# Redesigning a minibinder against the glucitol operon repressor, one step at a time

The target is the glucitol operon repressor from Acetobacteraceae.

Target sequence: MTDNTGLSLSLTSTRPARRGDNMARQQRILDLLLETGNATIDALAAHFDVSRMTIHRDANALAQQGLVEKLHGGIALRNRAATQKTVSYRMALAREGKQAIIARAISLIRPEQILVLDDSTTVAEMLPLLPALAPLTIITNAMGVVQTLAPYPDLRLICLGGDYNRPRNAFFGLICEQAAQGLHANTMFLSTSVIHDGTTFQNNPDIIKIKRILMEICDQTVLLVDSSKFRKGGLYRLAGLDAFDHVLTDAQIRPAIYEKLKAAGISLEICQSDDRP

Starting binder sequence: SVSAYRFPKEGKEVLILMFTLGKDWLKNFEKLLELAKKMAKEAAKEILEKYGDKYDLIVAVLPEDDVDPELHKKFLKEVKKVVEEEVKKYKQ

In silico complex, binder last:
Amino acid sequence: MTDNTGLSLSLTSTRPARRGDNMARQQRILDLLLETGNATIDALAAHFDVSRMTIHRDANALAQQGLVEKLHGGIALRNRAATQKTVSYRMALAREGKQAIIARAISLIRPEQILVLDDSTTVAEMLPLLPALAPLTIITNAMGVVQTLAPYPDLRLICLGGDYNRPRNAFFGLICEQAAQGLHANTMFLSTSVIHDGTTFQNNPDIIKIKRILMEICDQTVLLVDSSKFRKGGLYRLAGLDAFDHVLTDAQIRPAIYEKLKAAGISLEICQSDDRP
Amino acid sequence: SVSAYRFPKEGKEVLILMFTLGKDWLKNFEKLLELAKKMAKEAAKEILEKYGDKYDLIVAVLPEDDVDPELHKKFLKEVKKVVEEEVKKYKQ
Repeated sequence: MTDNTGLSLSLTSTRPARRGDNMARQQRILDLLLETGNATIDALAAHFDVSRMTIHRDANALAQQGLVEKLHGGIALRNRAATQKTVSYRMALAREGKQAIIARAISLIRPEQILVLDDSTTVAEMLPLLPALAPLTIITNAMGVVQTLAPYPDLRLICLGGDYNRPRNAFFGLICEQAAQGLHANTMFLSTSVIHDGTTFQNNPDIIKIKRILMEICDQTVLLVDSSKFRKGGLYRLAGLDAFDHVLTDAQIRPAIYEKLKAAGISLEICQSDDRP
Repeated sequence: SVSAYRFPKEGKEVLILMFTLGKDWLKNFEKLLELAKKMAKEAAKEILEKYGDKYDLIVAVLPEDDVDPELHKKFLKEVKKVVEEEVKKYKQ
């Protein structure tokens, strides 16, 4: 009677799927199919909280790749072993990309510097690497950064308190902003939700305001964005890519996007591993 | 596993030796530490032989999963010490 379609319709106020969102969702669809073998369009639409039309587009893309077969009302794995190999390969590339980005980021750090770290999950990937670069001073509005680094006494921590945002585990608002304006730092490491046509975006204006202040108090800014961030979307503009001293991304960025940005005079640093010594 | 990252084009020349510790690294800590120290010594020797002291060598330890800060600090300290000893030998 009532399937998840009714529930998913009540959630249609969420942002519609974009091309970049489609690729991430397609990967998650494959992960689900590796567990179940098949799924109905209705079940997928309900699970991912998207329209049936969106799932049909994903199914067509996956079928075009030879990974699934379209069935009456659903999709199934075409070849489980081949799909598992494809999924594993793509995950390894993504992990390598993240590691290369954070390796490049920490190469920009010198001992005794004062760093600003935002509340992004991308910047959080740097945290286990910072003890090797001690002594450092870390300024952050992210409780998660403080919690992770507190056990390392050679890292001085300054937590910008304020209005606590539980989903982000971080502080925002006037008190946070005023605290930040009283400080100066060497380098900010930050990320963003979406990069559309050379402009960075966030979906929350409170995030925009604190990030702009943190960028202003630092001598240089380093933007860490994996290649999946280059897509249509975004609501609130943070800054053009030309506002950052370094823009670090991985080698999976689509050549068309890279060439378009390069032609517009925007320099991206493609991060990847080197040979073993 | 160990990975190397070189950044020769940015004015500051840095080579990062990143030791990525797999899912059960806490379970095999002593064995992995001894292996990592051996690998670090050999990697440092090869880097110094190939490049001299052109690069500042940075040792980084990246746990893939569970983090025990005390064991992480110990692992980093001991591997870093091995690399520093090889750099010191090279410069003497």

Everything below is computed, not measured: both the structures and the verdicts on binding come from a model's scoring of the interface.

## The first strand and the start of the second helix

The first step made V2E/E10G/D68N, and the triple variant scored far below the starting design, which stayed the best design so far. V2 sits at the start of the binder's first strand, where it only grazed the target's R276. E10 and D68 are in loops and had no steady partner on the target. The model could not settle on a placement for the variant, so its new contacts can't be read. One possible reason is that E2 swapped a nonpolar side chain for a charged one, but three substitutions came together and the old contacts don't explain so large a drop.

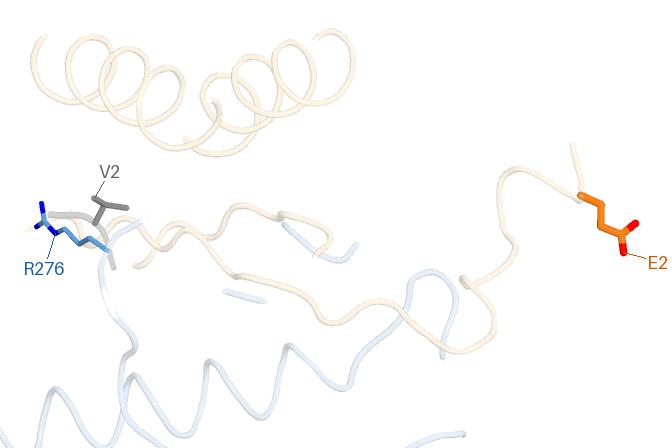
V2E, with the old side chain in gray, the new one in orange and the target's R276 in blue, the variant laid onto the earlier design's pose. Only one of the repeated predictions is pictured each time, with dashes for its possible hydrogen bonds; only those that persist from model to model count as bonds in the text.

The next step was a single substitution, P69D, at the start of the binder's second helix. By the model, this variant is far less likely to bind, so P69 stayed. In the best design so far, P69 rested against the target's P151 and Y152, a loop surface made of a proline and an aromatic ring. The variant came back without a trustworthy pose. Aspartate is charged and probably a poor replacement for a nonpolar side chain on that surface. Since nothing else changed, the loss belongs to this position.

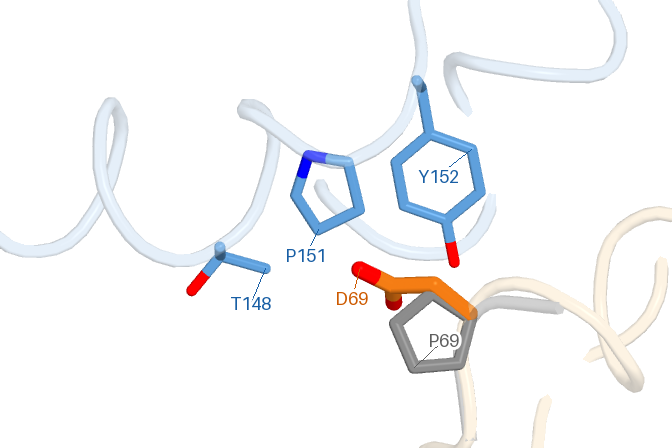
P69D at the target's T148, P151 and Y152, the variant laid onto the earlier design's pose.

Y5F/E10D/H72L followed, and predicted binding was greatly reduced, so none of the three was kept. Y5, in the first strand, lay against Q99, A100 and A103 on a target helix and against Q272 and S273 in a target loop. H72, in the second helix, touched P128 and Y152 and also hydrogen-bonded to Y152. E10 had no steady partner. The variant's own contacts are unknown, because the model was not confident in any placement. Phenylalanine lacks tyrosine's hydroxyl and leucine can't hydrogen-bond as histidine does, so lost polarity may have mattered, though the step can't say at which position.

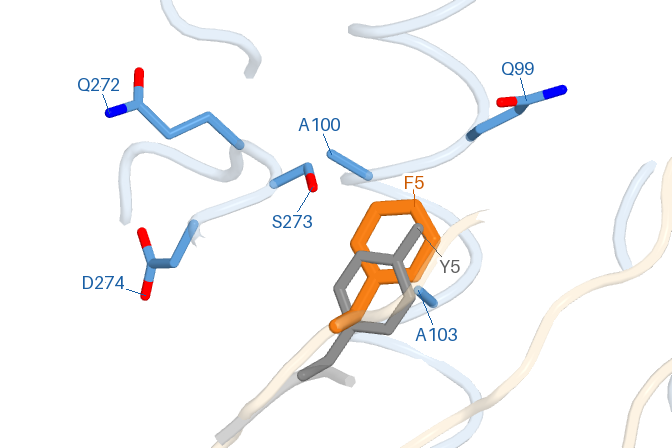
Y5F beside the target's Q99, A100, A103, Q272, S273 and D274.

Position 2 came up again, this time alone, as V2A. The variant scored far below the best design so far, which was left unchanged. Alanine is nonpolar like valine, only smaller, and V2 had done no more than brush R276. Again the model offered no reliable pose. The contacts don't account for the size of this loss. All that can be said is that the model is sensitive to this position, even to a mild trim.

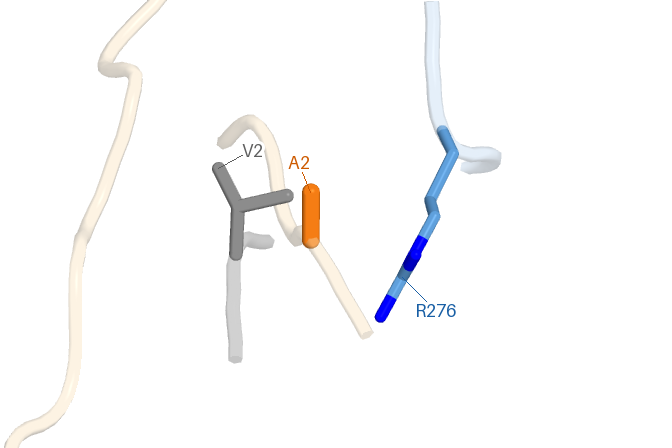
V2A near the target's R276, the variant laid onto the earlier design's pose.

Y5A/E10Q/K80R came next and is predicted to diminish binding severely; the design went forward without it. Y5A removed the ring that had covered Q99, A100, A103, Q272 and S273. K80, in the second helix, had used its side chain to hydrogen-bond to the backbone of the target's A132, while E10 still had no steady contact. No dependable pose emerged here either. The likeliest reason is the missing aromatic ring, since alanine is far too small to cover the same surface, but the other two substitutions were not tested separately.

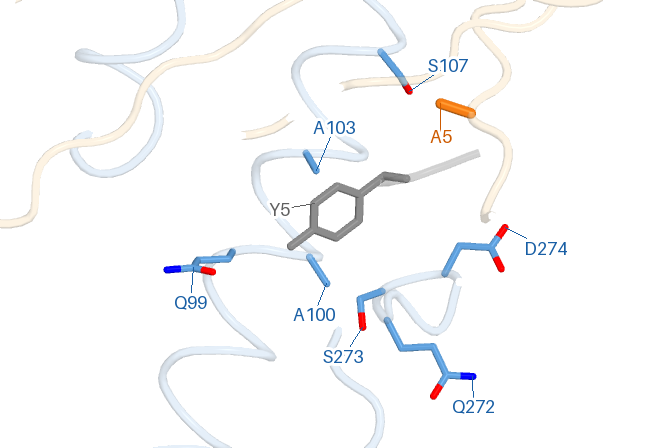
Y5A and the surrounding target residues Q99, A100, A103, S107, Q272, S273 and D274.

## The second helix, facing the P151–Y152 loop

K77E was tried alone, and the variant scored below the best design so far, a plain loss rather than a collapse. K77 is in the second helix and had no steady contact with the target; E77 had none either. The one visible change was elsewhere: H72 no longer rested against Y152. Why a change of charge at position 77 should have that effect is not clear from the contacts. K77 was retained.

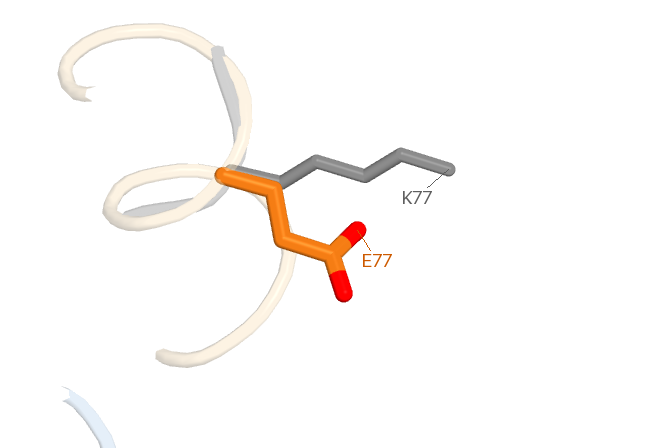
K77E, with the old binder laid onto the new pose and no target residue close enough to be drawn.

K73L, one turn back along the same helix, was also tested alone. Predicted binding was improved, clearly though not dramatically, and L73 was carried forward. K73 had hydrogen-bonded through its side chain to the backbone of P151 and had also lain against Y152. L73 gave up the hydrogen bond and kept the contact with Y152. A plausible reason is that a nonpolar leucine suits an aromatic ring better than a charged lysine does, by enough to outweigh the lost bond.

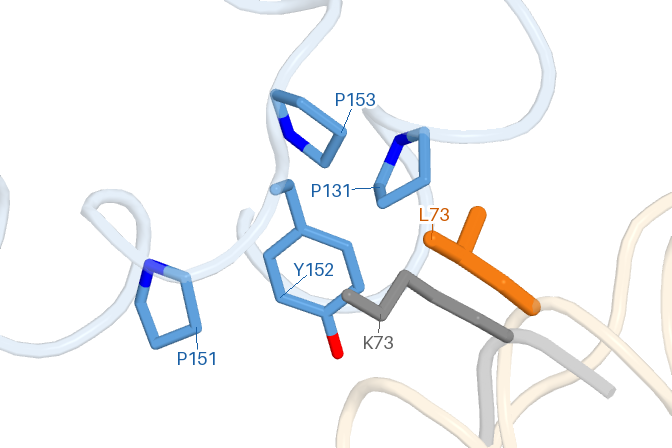
K73L at the target's P131, P151, Y152 and P153.

## The sheet against the target's helix

Y5W/I16L/L76M was built on the design carrying L73, and by the model it is much less likely to bind. W5 still covered the patch Y5 had covered, touching Q99, A100, A103, Q272 and S273. I16, in the second strand, had contacted A103, I106 and S107, but L16 kept only A103. M76, in the second helix, held on to P131 and A132 just as L76 had. The binder also shifted: A4 lost its backbone-to-backbone hydrogen bond with D274, and L62 came away from Q99. The bulkier tryptophan may have been hard to accommodate, but the step doesn't separate it from its companions. All three were dropped.

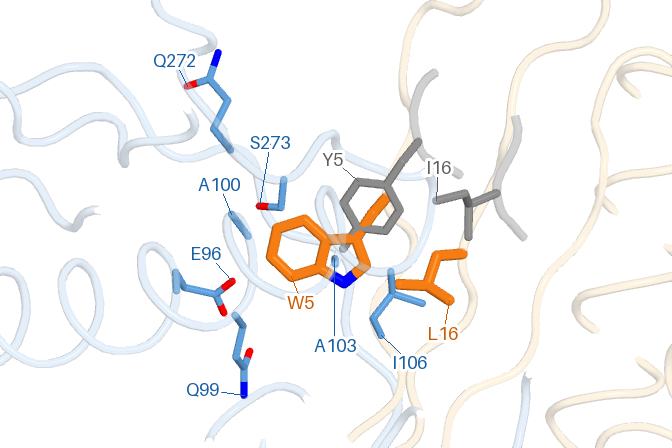
Y5W and I16L against the target's E96, Q99, A100, A103, I106, Q272 and S273.

K9E/L73G/K80L was next, and it is expected to reduce affinity greatly. K9, in the first strand, had sat close to the target's R110, positive beside positive. E9 formed a salt bridge with R104 instead, which looks like a gain on paper. Meanwhile G73 lost the contact with Y152, and L80 lost the hydrogen bond to the backbone of A132. The two losses on the helix probably outweighed the new salt bridge, so this step is no clean test of a negative charge at position 9. The best design so far kept K9, L73 and K80.

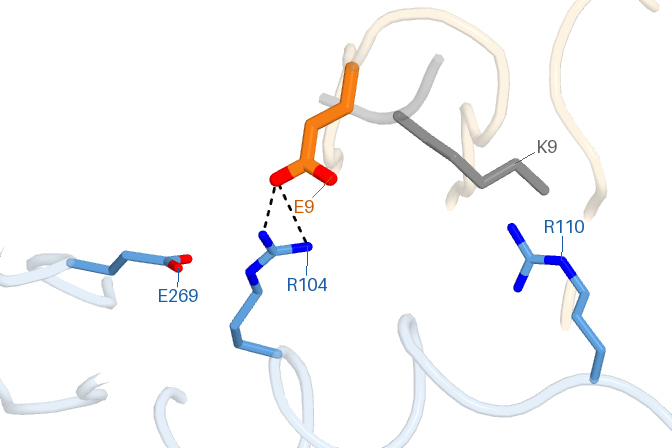
K9E by the target's R104, R110 and E269.

With R6N/M18V/V59I, the score fell far below that of the best design so far, and the three were discarded. R6, in the first strand, had made a salt bridge with D274. M18, in the second strand, had rested on A103 and L129, and V59, in the third, had only skimmed A132. The model gave no usable pose for the variant. Asparagine has no positive charge to offer D274, which may be part of the reason, but M18V also shortened a side chain in a nonpolar spot, and the two can't be told apart.

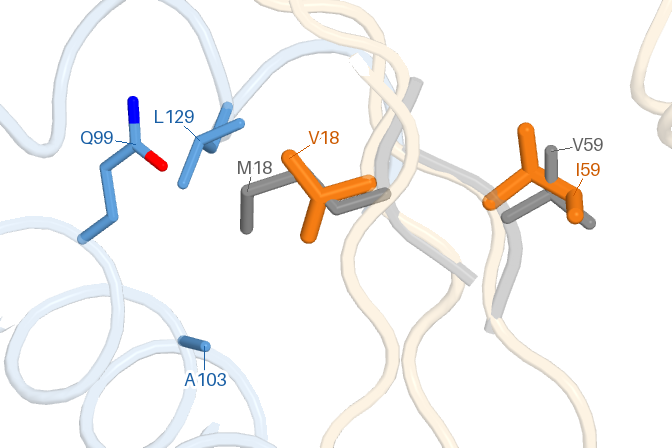
M18V and V59I near the target's Q99, A103 and L129, the variant laid onto the earlier design's pose.

## The third strand and the loop beyond it

R6A/L62Q/E64K took in the first strand again along with the end of the third strand and its loop. It too is predicted to diminish binding by a wide margin. A6 had no steady contact, so the salt bridge with D274 was gone. L62 had lain on Q99, P128 and L129, while Q62 kept only L129. E64 had just grazed Q99, and K64 touched nothing steadily. The pose moved as well, costing A4 its backbone bond with D274, Y5 its contact with Q272 and M18 its contact with A103. Swapping charged and nonpolar side chains for ones that match their surroundings less well is a likely cause, with the blame shared among three substitutions. None was kept.

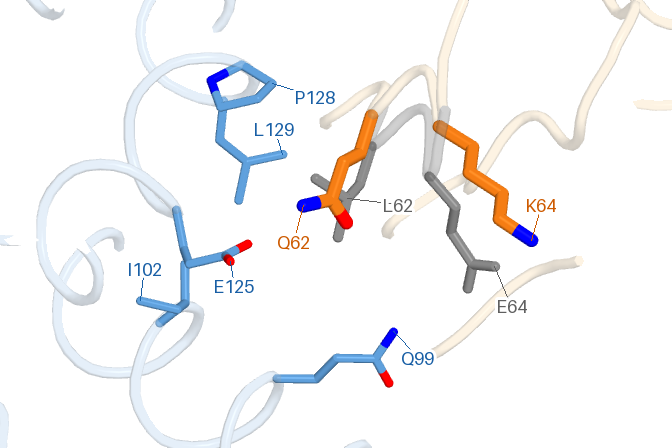
L62Q and E64K around the target's Q99, I102, E125, P128 and L129.

V61A/L62V/V67F stayed in the same region, and the model's estimate of binding again dropped steeply. V61 had lightly touched P128 and L129, L62 had made the fuller contact with Q99, P128 and L129, and V67, in the loop, had brushed Y152. The prediction gave no pose to rely on. Alanine and valine are smaller than the residues they replaced and probably cover less of that nonpolar surface, though V67F can't be ruled out as the cause. The best design so far remained as it was.

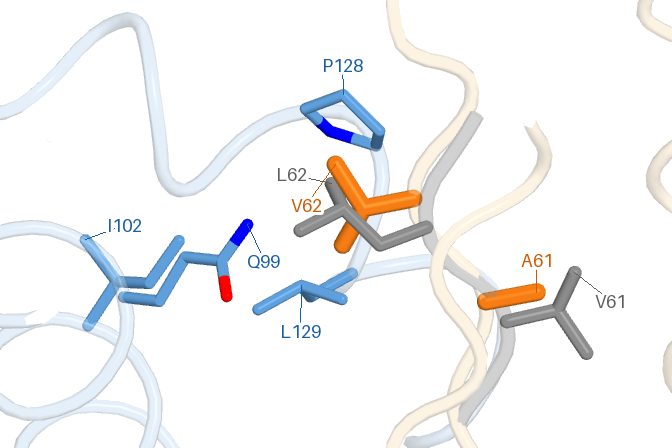
L62V and V61A at the target's Q99, I102, P128 and L129, the variant laid onto the earlier design's pose.

E64H/H72W/L76W put two tryptophans on the second helix, and the variant scored far below the best design so far. H72 had hydrogen-bonded to Y152 and rested on it and P128; L76 had lain on P131 and A132; E64 had only a glancing contact with Q99. No confident placement was found. Two much larger side chains may simply have been too big for the space, but the step can't single out either one. All three reverted.

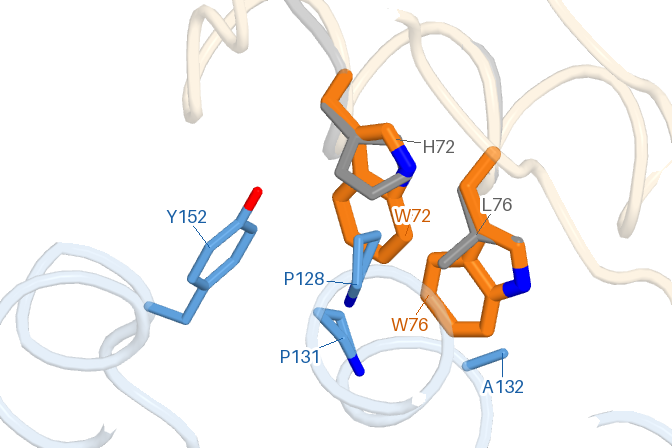
H72W and L76W beside the target's P128, P131, A132 and Y152, the variant laid onto the earlier design's pose.

## The strand ends and the R110 loop

S3R/I16V/K80R is more likely to bind, by the model, and all three were carried forward. S3, in the first strand, had no steady partner; R3 lay against E96 and formed a salt bridge with it. V16 touched A103, I106 and S107 more lightly than I16 had, while I58 in the third strand gained contact with I106. R80 kept the side-chain hydrogen bond to the backbone of A132. The new pairing of opposite charges at E96 is the likeliest source of the gain, though the step doesn't isolate it.

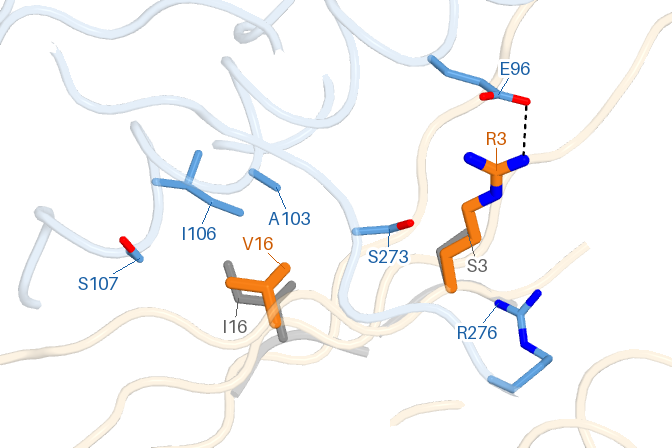
I16V and S3R near the target's E96, A103, I106, S107, S273 and R276.

K9W/T20I/D65G was then added to that design. It is predicted to boost binding, again by a plain margin, and all three were kept. K9 had been a positive charge close to R110; W9 lay across L108 and R110. I20, in the second strand, lightly touched R95 and Q99, where T20 had grazed only Q99, and position 65 had no steady contact before or after. Elsewhere, A4's backbone gained hydrogen bonds to S273 and to the backbone of D275, D56 formed a salt bridge with R110, and L62 lost Q99. Replacing a repelling charge with a broad aromatic side chain may explain much of this, but the three were tested only together.

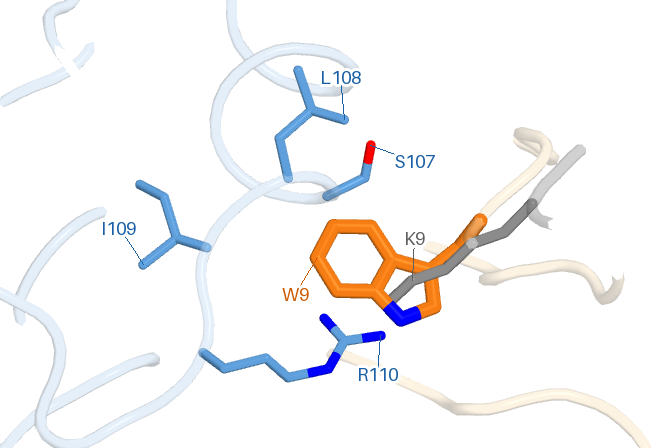
K9W against the target's S107, L108, I109 and R110.

This was the best design overall. It carries S3R/K9W/I16V/T20I/D65G/K73L/K80R, and it scores far above the starting design.

Final binder sequence: SVRAYRFPWEGKEVLVLMFILGKDWLKNFEKLLELAKKMAKEAAKEILEKYGDKYDLIVAVLPEGDVDPELHLKFLKEVRKVVEEEVKKYKQ

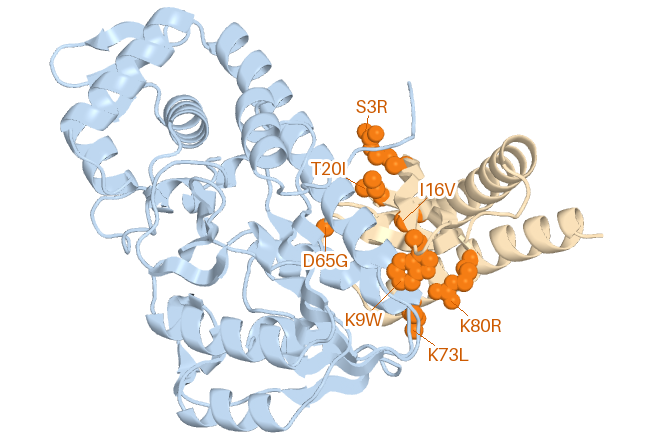
The whole final complex, with the target in pale blue, the binder in pale orange and the side chains that differ from the start as orange spheres.

## What this target wants from a binder

The predictions favor a first strand that runs along the target's helix and its final loop. Position 5 should stay tyrosine: phenylalanine, alanine and tryptophan all appeared in losing variants, though always with company. Position 6 appears to want a positive charge near D274, position 3 a positive charge for E96, and position 9 a broad aromatic over L108 and R110 rather than another positive charge. Position 2 is best left as valine, for reasons the contacts don't show.

In the sheet, L62 and M18 supply nonpolar cover for P128, L129 and A103, and polar or smaller replacements came only with losses. On the second helix, the clearest lessons are the two from single substitutions: keep proline at 69, not aspartate, and put leucine at 73 to meet Y152. H72 and L76 seem best unchanged, and position 80 should keep a side chain able to hydrogen-bond to the backbone of A132, which arginine does as well as lysine. A negative charge at 77 is best avoided, even though that residue touches nothing.